The target is an ABC transporter ATP-binding protein from a Vulcanimicrobiota bacterium.

Target sequence: MAAPVQLIHVFKSYVDPPVYIVDDFSLSINENEFFCLVGPSGCGKSTVLKLIAGILTPTKGELVRPARVGMVFQSYALLPWLTVQGNIEFAARMQGFDSDKVDAVTQRYLKMVHLEGYAARYPRELSGGQRQRVGIARALAIEEEVLLLDEPFSALDPVIVDELHQNLLEIWKATNKTIIMISHHFEEAVLLADRIGVMCDGALKEIIDVSLPRPRTEEQAPFMLEVKKLRSCLTPAP

Starting nanobody: QVQLVESGGGLVQAGGSLRLSCAASGSIDDVVLVGWYRQAPGKQRELVAAIFLLYSTFYADSVKGRFTLSRDNAKNTVYLQMNSLKPEDTAVYYCNVLGEDEYWGQGTQVTVSS

The predicted pose of the binder on its target:
Amino acid sequence: MAAPVQLIHVFKSYVDPPVYIVDDFSLSINENEFFCLVGPSGCGKSTVLKLIAGILTPTKGELVRPARVGMVFQSYALLPWLTVQGNIEFAARMQGFDSDKVDAVTQRYLKMVHLEGYAARYPRELSGGQRQRVGIARALAIEEEVLLLDEPFSALDPVIVDELHQNLLEIWKATNKTIIMISHHFEEAVLLADRIGVMCDGALKEIIDVSLPRPRTEEQAPFMLEVKKLRSCLTPAP
Amino acid sequence: QVQLVESGGGLVQAGGSLRLSCAASGSIDDVVLVGWYRQAPGKQRELVAAIFLLYSTFYADSVKGRFTLSRDNAKNTVYLQMNSLKPEDTAVYYCNVLGEDEYWGQGTQVTVSS
């Protein structure tokens, strides 16, 4: 199967003459893979995600991407005048699905994110974790092959995030999506991803295959060894 | 401190056309909705046309086939081309962006005379 996302010597500058925020970045993401991009704040991760989404065009290089992707935003950006059900239905309707299909995908993804009982609630009536689940269900409801997650857990209480991580893995297995997630947290990437790209100063420094079997837990020594490998990619001692 | 600036409203005879513009003064992150609402006197504000979730374009049934939404990302500008205007289209038209926060323009009056 062809890789649904490929960046081939991609450069991106927002200014002229160029100052490259993304600097000779090459990455191929496999079909049905859970891929995570990590690195320090401001290193260009969000710019890479926007390139994949088609929001930005590369300054130089080649980009292979699907015409459309599902996206979960950092702020979730739910439509506040619509209910939970309304937010998901609207996305499905905008995809052009007929009313029977809209109903079917809405119920399917409400169930998948464990929000059946909250269908009539409005976003302001939800916890941050529940809003995140609506954001995921909305992104799934358009039924595209690639799902982008832009720091999806960064604003949430760490106690809540473990449940959301497990739900995301369940969804990924059930839907066979290709997932591309941006995170600042190495532990999160090791917990979730098949492969992790380490980005620094606009460049991809390393790609690490996570060989740990799922389910994974932070209390295991092999887990923390993987985290240590990631951190070492960013802190070379001269 | 992103601001939305609308232009292009005015008075037009039924059957005529107008082109509304909405320019953002800067970049807005996490944009899920960019589009236009309208509010006629004594009525609730209604969504007219929008780009949702990066790609999907919505049009209210009352404007389908007559209005066209387009976007110029390089200029941070959204356009609403309004053709075959009817007196029922008379309203204040508001530009709206829902992203990391919600942004509204101040509105531009469209008046369609019979």

Every binding outcome here is a prediction from computed structures of the complex, not a measurement.

## Trial 1: Y55V

The binder's Y55, in CDR2, lies against target R68 and V69 and hydrogen-bonds to the backbone of A53 and V69. What does valine do in its place?

Y55V scores below the starting design and is dropped. The model cannot place this binder reliably. Valine is probably too short for the site, and its side chain cannot hydrogen-bond.

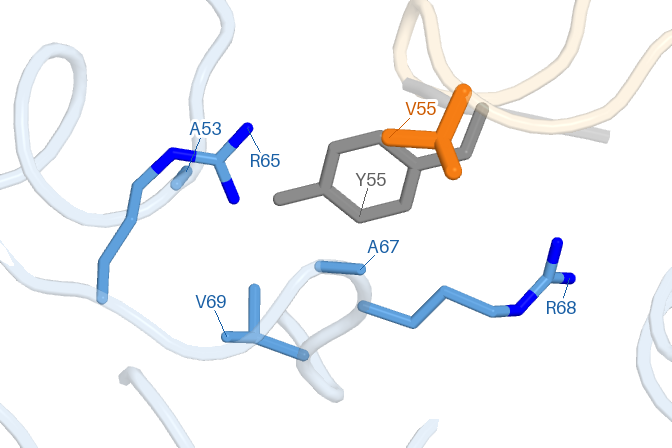
Y55V near target A53, R68 and V69, with the old side chain gray, the new one orange and target residues blue. Each close-up shows one of several predicted models, with close polar atoms joined by dashes; a bond that most other predictions lack is treated as absent in the text.

## Trial 2: Y55Q/E102Q

What if the same tyrosine becomes glutamine, along with E102, a CDR3 residue that grazes target W81?

The pair comes out ahead in the prediction and becomes the current lead. Q55 keeps the contact with target R68 and the backbone hydrogen bond to V69, while Q102 only brushes P80 and W81. Glutamine's long, polar side chain may suit position 55, but neither mutation can take the credit alone.

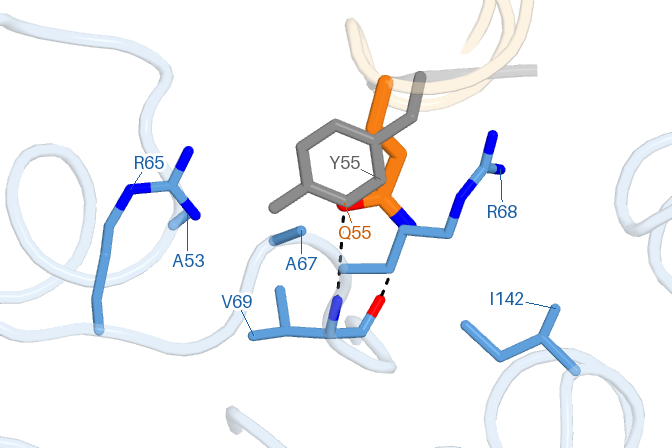
Y55Q beside target A53, R68 and V69.

## Trial 3: F58R

In CDR2, F58 rests on target M94. How does arginine fare there?

F58R is predicted to weaken binding, so phenylalanine stays. Arginine still reaches M94, but a charged side chain is probably a poorer partner for nonpolar methionine.

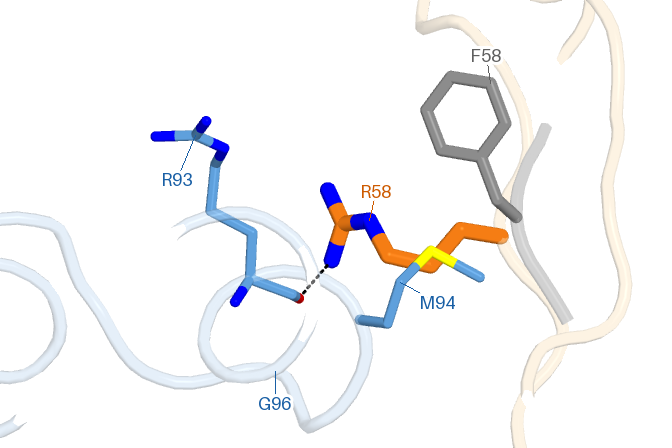
F58R beside target R93 and M94.

## Trial 4: F52Y

The binder's F52, also in CDR2, sits among target F90, A91, M94 and R138. What does adding a hydroxyl do?

F52Y scores about level with the current lead and is not kept. The ring loses target R138 and binder S56 loses its hydrogen bond to R68, while binder Q102 gains contact with W81. These changes may roughly cancel.

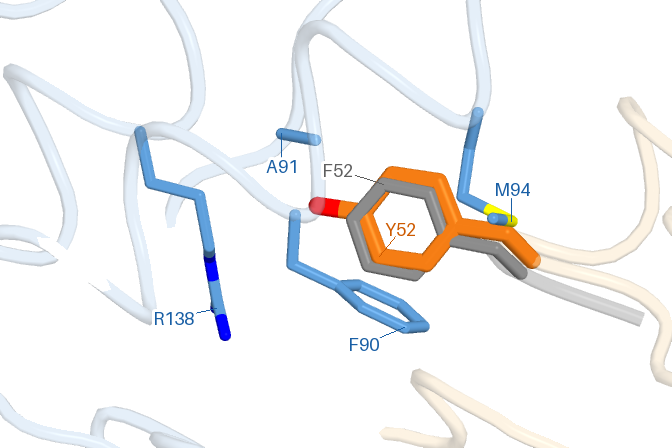
F52Y among target F90, A91, M94 and R138.

## Trial 5: L98V

L98, in CDR3, touches target L79 and P80. What happens when it shortens to valine?

The variant is predicted to bind more tightly and takes over as the current lead. V98 meets target L79 and W81, and binder Q102 now settles against P80 and W81. The smaller side chain may let CDR3 fit this hydrophobic loop more closely.

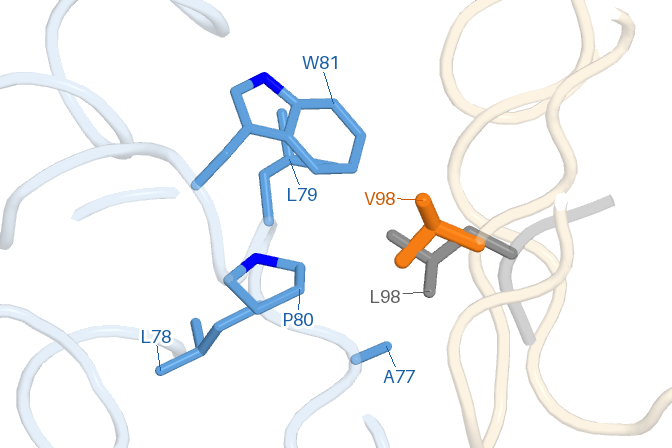
L98V beside target L79, P80 and W81.

## Trial 6: Q55N/F58R

Binder Q55 contacts target R68 and hydrogen-bonds to the V69 backbone, while F58 leans on target M94. How do asparagine at 55 and arginine at 58 do together?

They score far below the current lead and are discarded. No dependable binding arrangement emerges, so contacts cannot explain the drop, though F58R is already unfavorable alone.

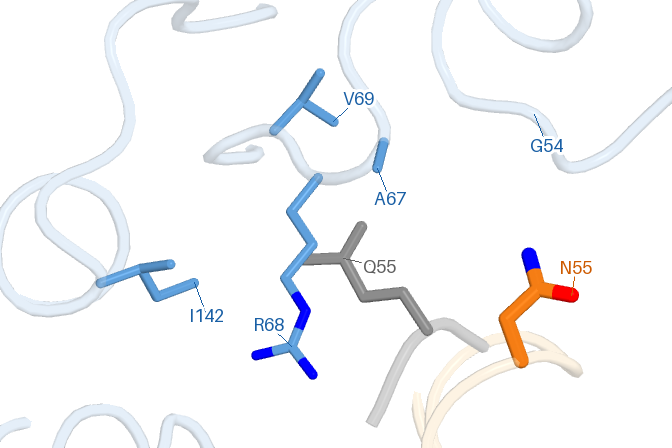
Q55N laid onto the earlier design's pose, near target R68 and V69.

## Trial 7: Q55N

And what does Q55N do by itself at the site beside target R68 and V69?

It comes out behind in the prediction, and Q55 stays. N55 loses the backbone hydrogen bond and merely skims target R65 and A67. Asparagine carries the same amide on a side chain one carbon shorter, which suggests that reach matters.

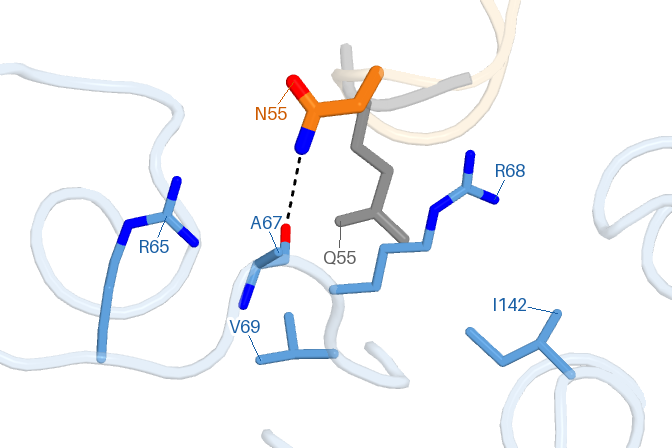
Q55N near target R65, A67, R68 and V69.

## Trial 8: V31A

V31, in CDR1, makes only glancing contact with target F73. What comes of trimming it to alanine?

Predicted binding weakens sharply, so valine remains. A31 still grazes F73, but its binder neighbor D30 loses its hydrogen bonds to target S75. Valine may support the loop shape that positions D30.

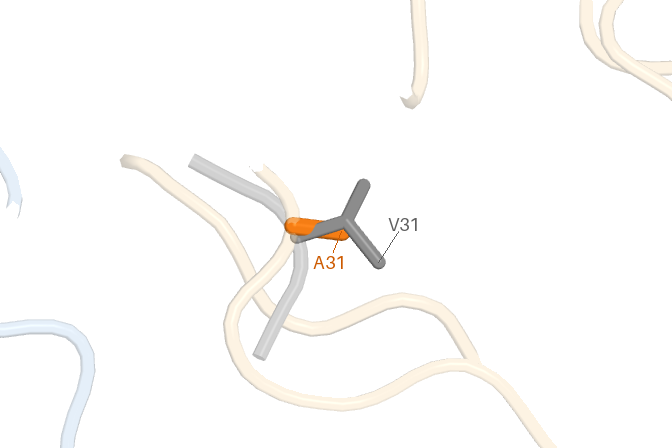
V31A, with no target residue close enough to be drawn.

## Trial 9: V34L/F58Y

V34, in CDR1, has no consistent target contact, and binder F58 touches target M94. What if they grow to leucine and tyrosine, respectively?

The pair falls far behind in the prediction and is dropped. L34 likewise has no regular partner and Y58 keeps M94, but binder D30 loses its bond to the target's S75 backbone and Q102 leaves target P80. The binder may shift slightly, and either mutation could be responsible.

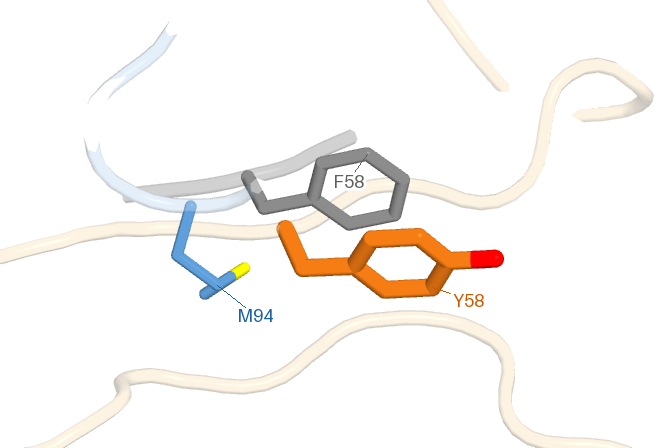
F58Y beside target M94.

## Trial 10: L53P

L53, in CDR2, lies against target F73. How does proline compare?

L53P is predicted to bind far more weakly and is set aside. The model finds no convincing placement for it. Proline restricts the backbone and offers less nonpolar reach, so it may distort the loop as well as give up contact.

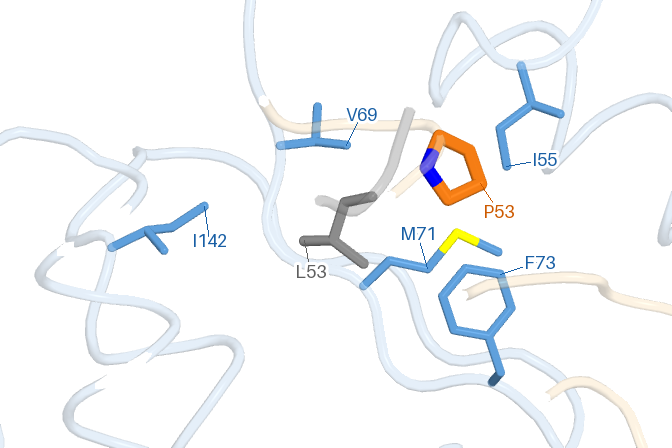
L53P near target M71, F73 and I142.

## Trial 11: D30N

D30, in CDR1, touches target F73 and hydrogen-bonds to the side chain and backbone of S75, close to the similarly charged D150. What does neutral asparagine do here?

It scores far below the current lead, so aspartate stays. N30 keeps F73 but loses the S75 bonds, and binder Q55 slips off target R68. The carboxylate's hydrogen bonds seem to outweigh any repulsion from D150.

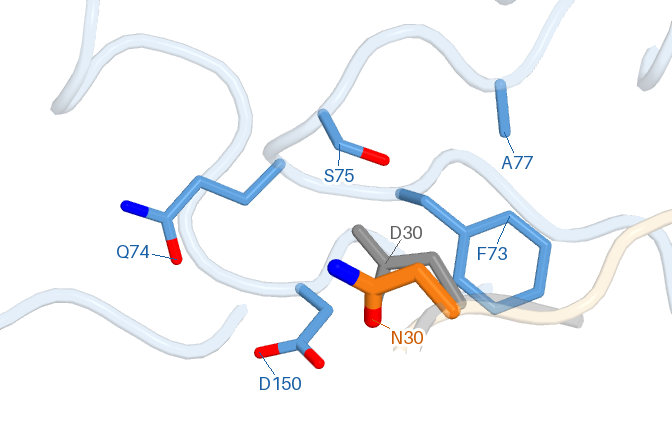
D30N beside target F73, S75 and D150.

## Trial 12: S56I

In the current lead, S56 of CDR2 only brushes target R68, M94 and Q95. What changes with isoleucine?

S56I is predicted to strengthen binding and is carried forward. I56 packs against those same residues, although binder L33 loses target W81. The larger, nonpolar side chain probably fills space that serine leaves open.

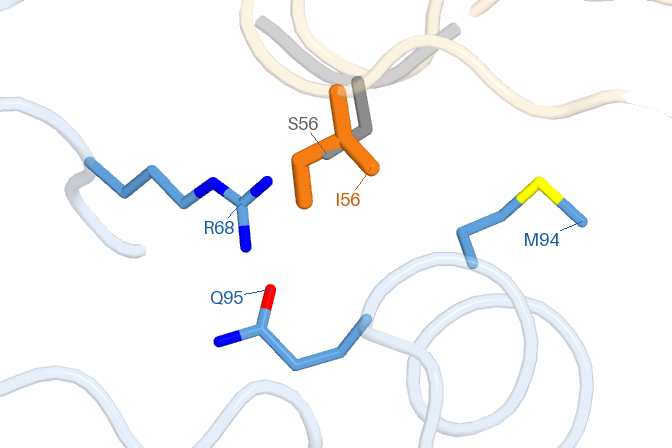
S56I beside target R68, M94 and Q95.

## Trial 13: L53F

Binder L53 still rests on target F73. How does phenylalanine fare in its place?

L53F comes out ahead in the prediction and joins the current lead. The ring keeps F73 and adds target G70, M71, A139 and I142, apparently filling a hydrophobic pocket more completely. Binder I56 also gains I142, while binder L33 loses L79.

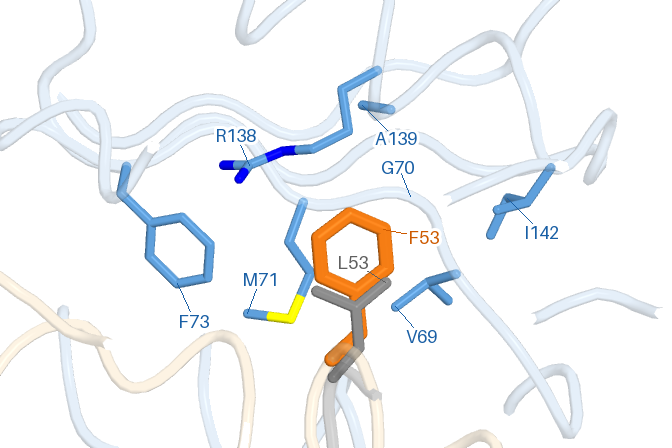
L53F among target G70, M71, F73, A139 and I142.

## Trial 14: Q55Y/Q102E

Binder Q55 now hydrogen-bonds to the target's V69 backbone, and Q102 lies against target P80 and W81. What happens if both revert to their starting residues?

The reversal is predicted to weaken binding, so the glutamines stay. Y55 keeps the backbone bond and touches R68 and V69, and E102 retains P80 and W81. However, binder F53 loses target F73, and I56 loses target R68. Tyrosine may crowd its neighbors, but its effect cannot be separated from the restored charge at 102.

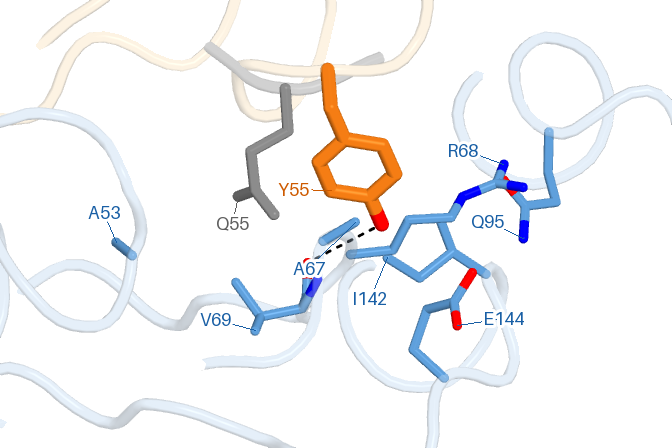
Q55Y near target R68, V69 and I142.

## What this target wants

The best design comes from trial 13, carries L53F/Y55Q/S56I/L98V/E102Q and scores far above the start.

Final sequence: QVQLVESGGGLVQAGGSLRLSCAASGSIDDVVLVGWYRQAPGKQRELVAAIFFLQITFYADSVKGRFTLSRDNAKNTVYLQMNSLKPEDTAVYYCNVVGEDQYWGQGTQVTVSS

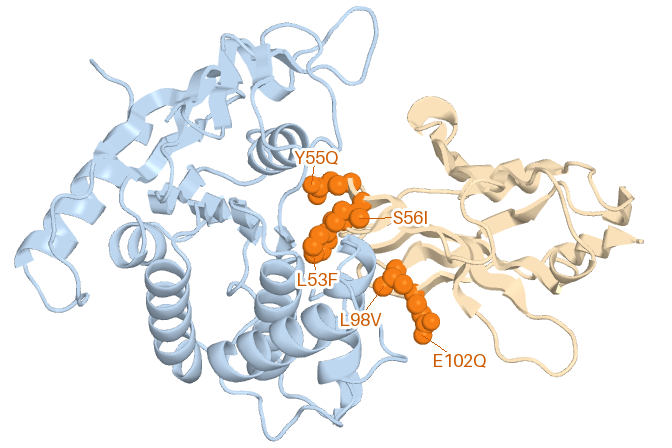
The final complex, with the target pale blue, the binder pale orange and side chains that differ from the start as orange spheres.

The predictions favor a largely hydrophobic CDR2. That means phenylalanine at 53 for the pocket around target M71, F73 and I142, with isoleucine at 56 and aromatic rings at 52 and 58 around target M94. Position 55 appears to need a polar side chain long enough to reach the target's V69 backbone.

In CDR1, they favor aspartate at 30 for bonding to target S75, with valine beside it at 31. In CDR3, compact V98 suits the target's L79–W81 loop, alongside Q102, whose own contribution is not isolated.

They disfavor short side chains at 55, proline at 53, arginine at 58, asparagine at 30, alanine at 31 and the V34L/F58Y pair.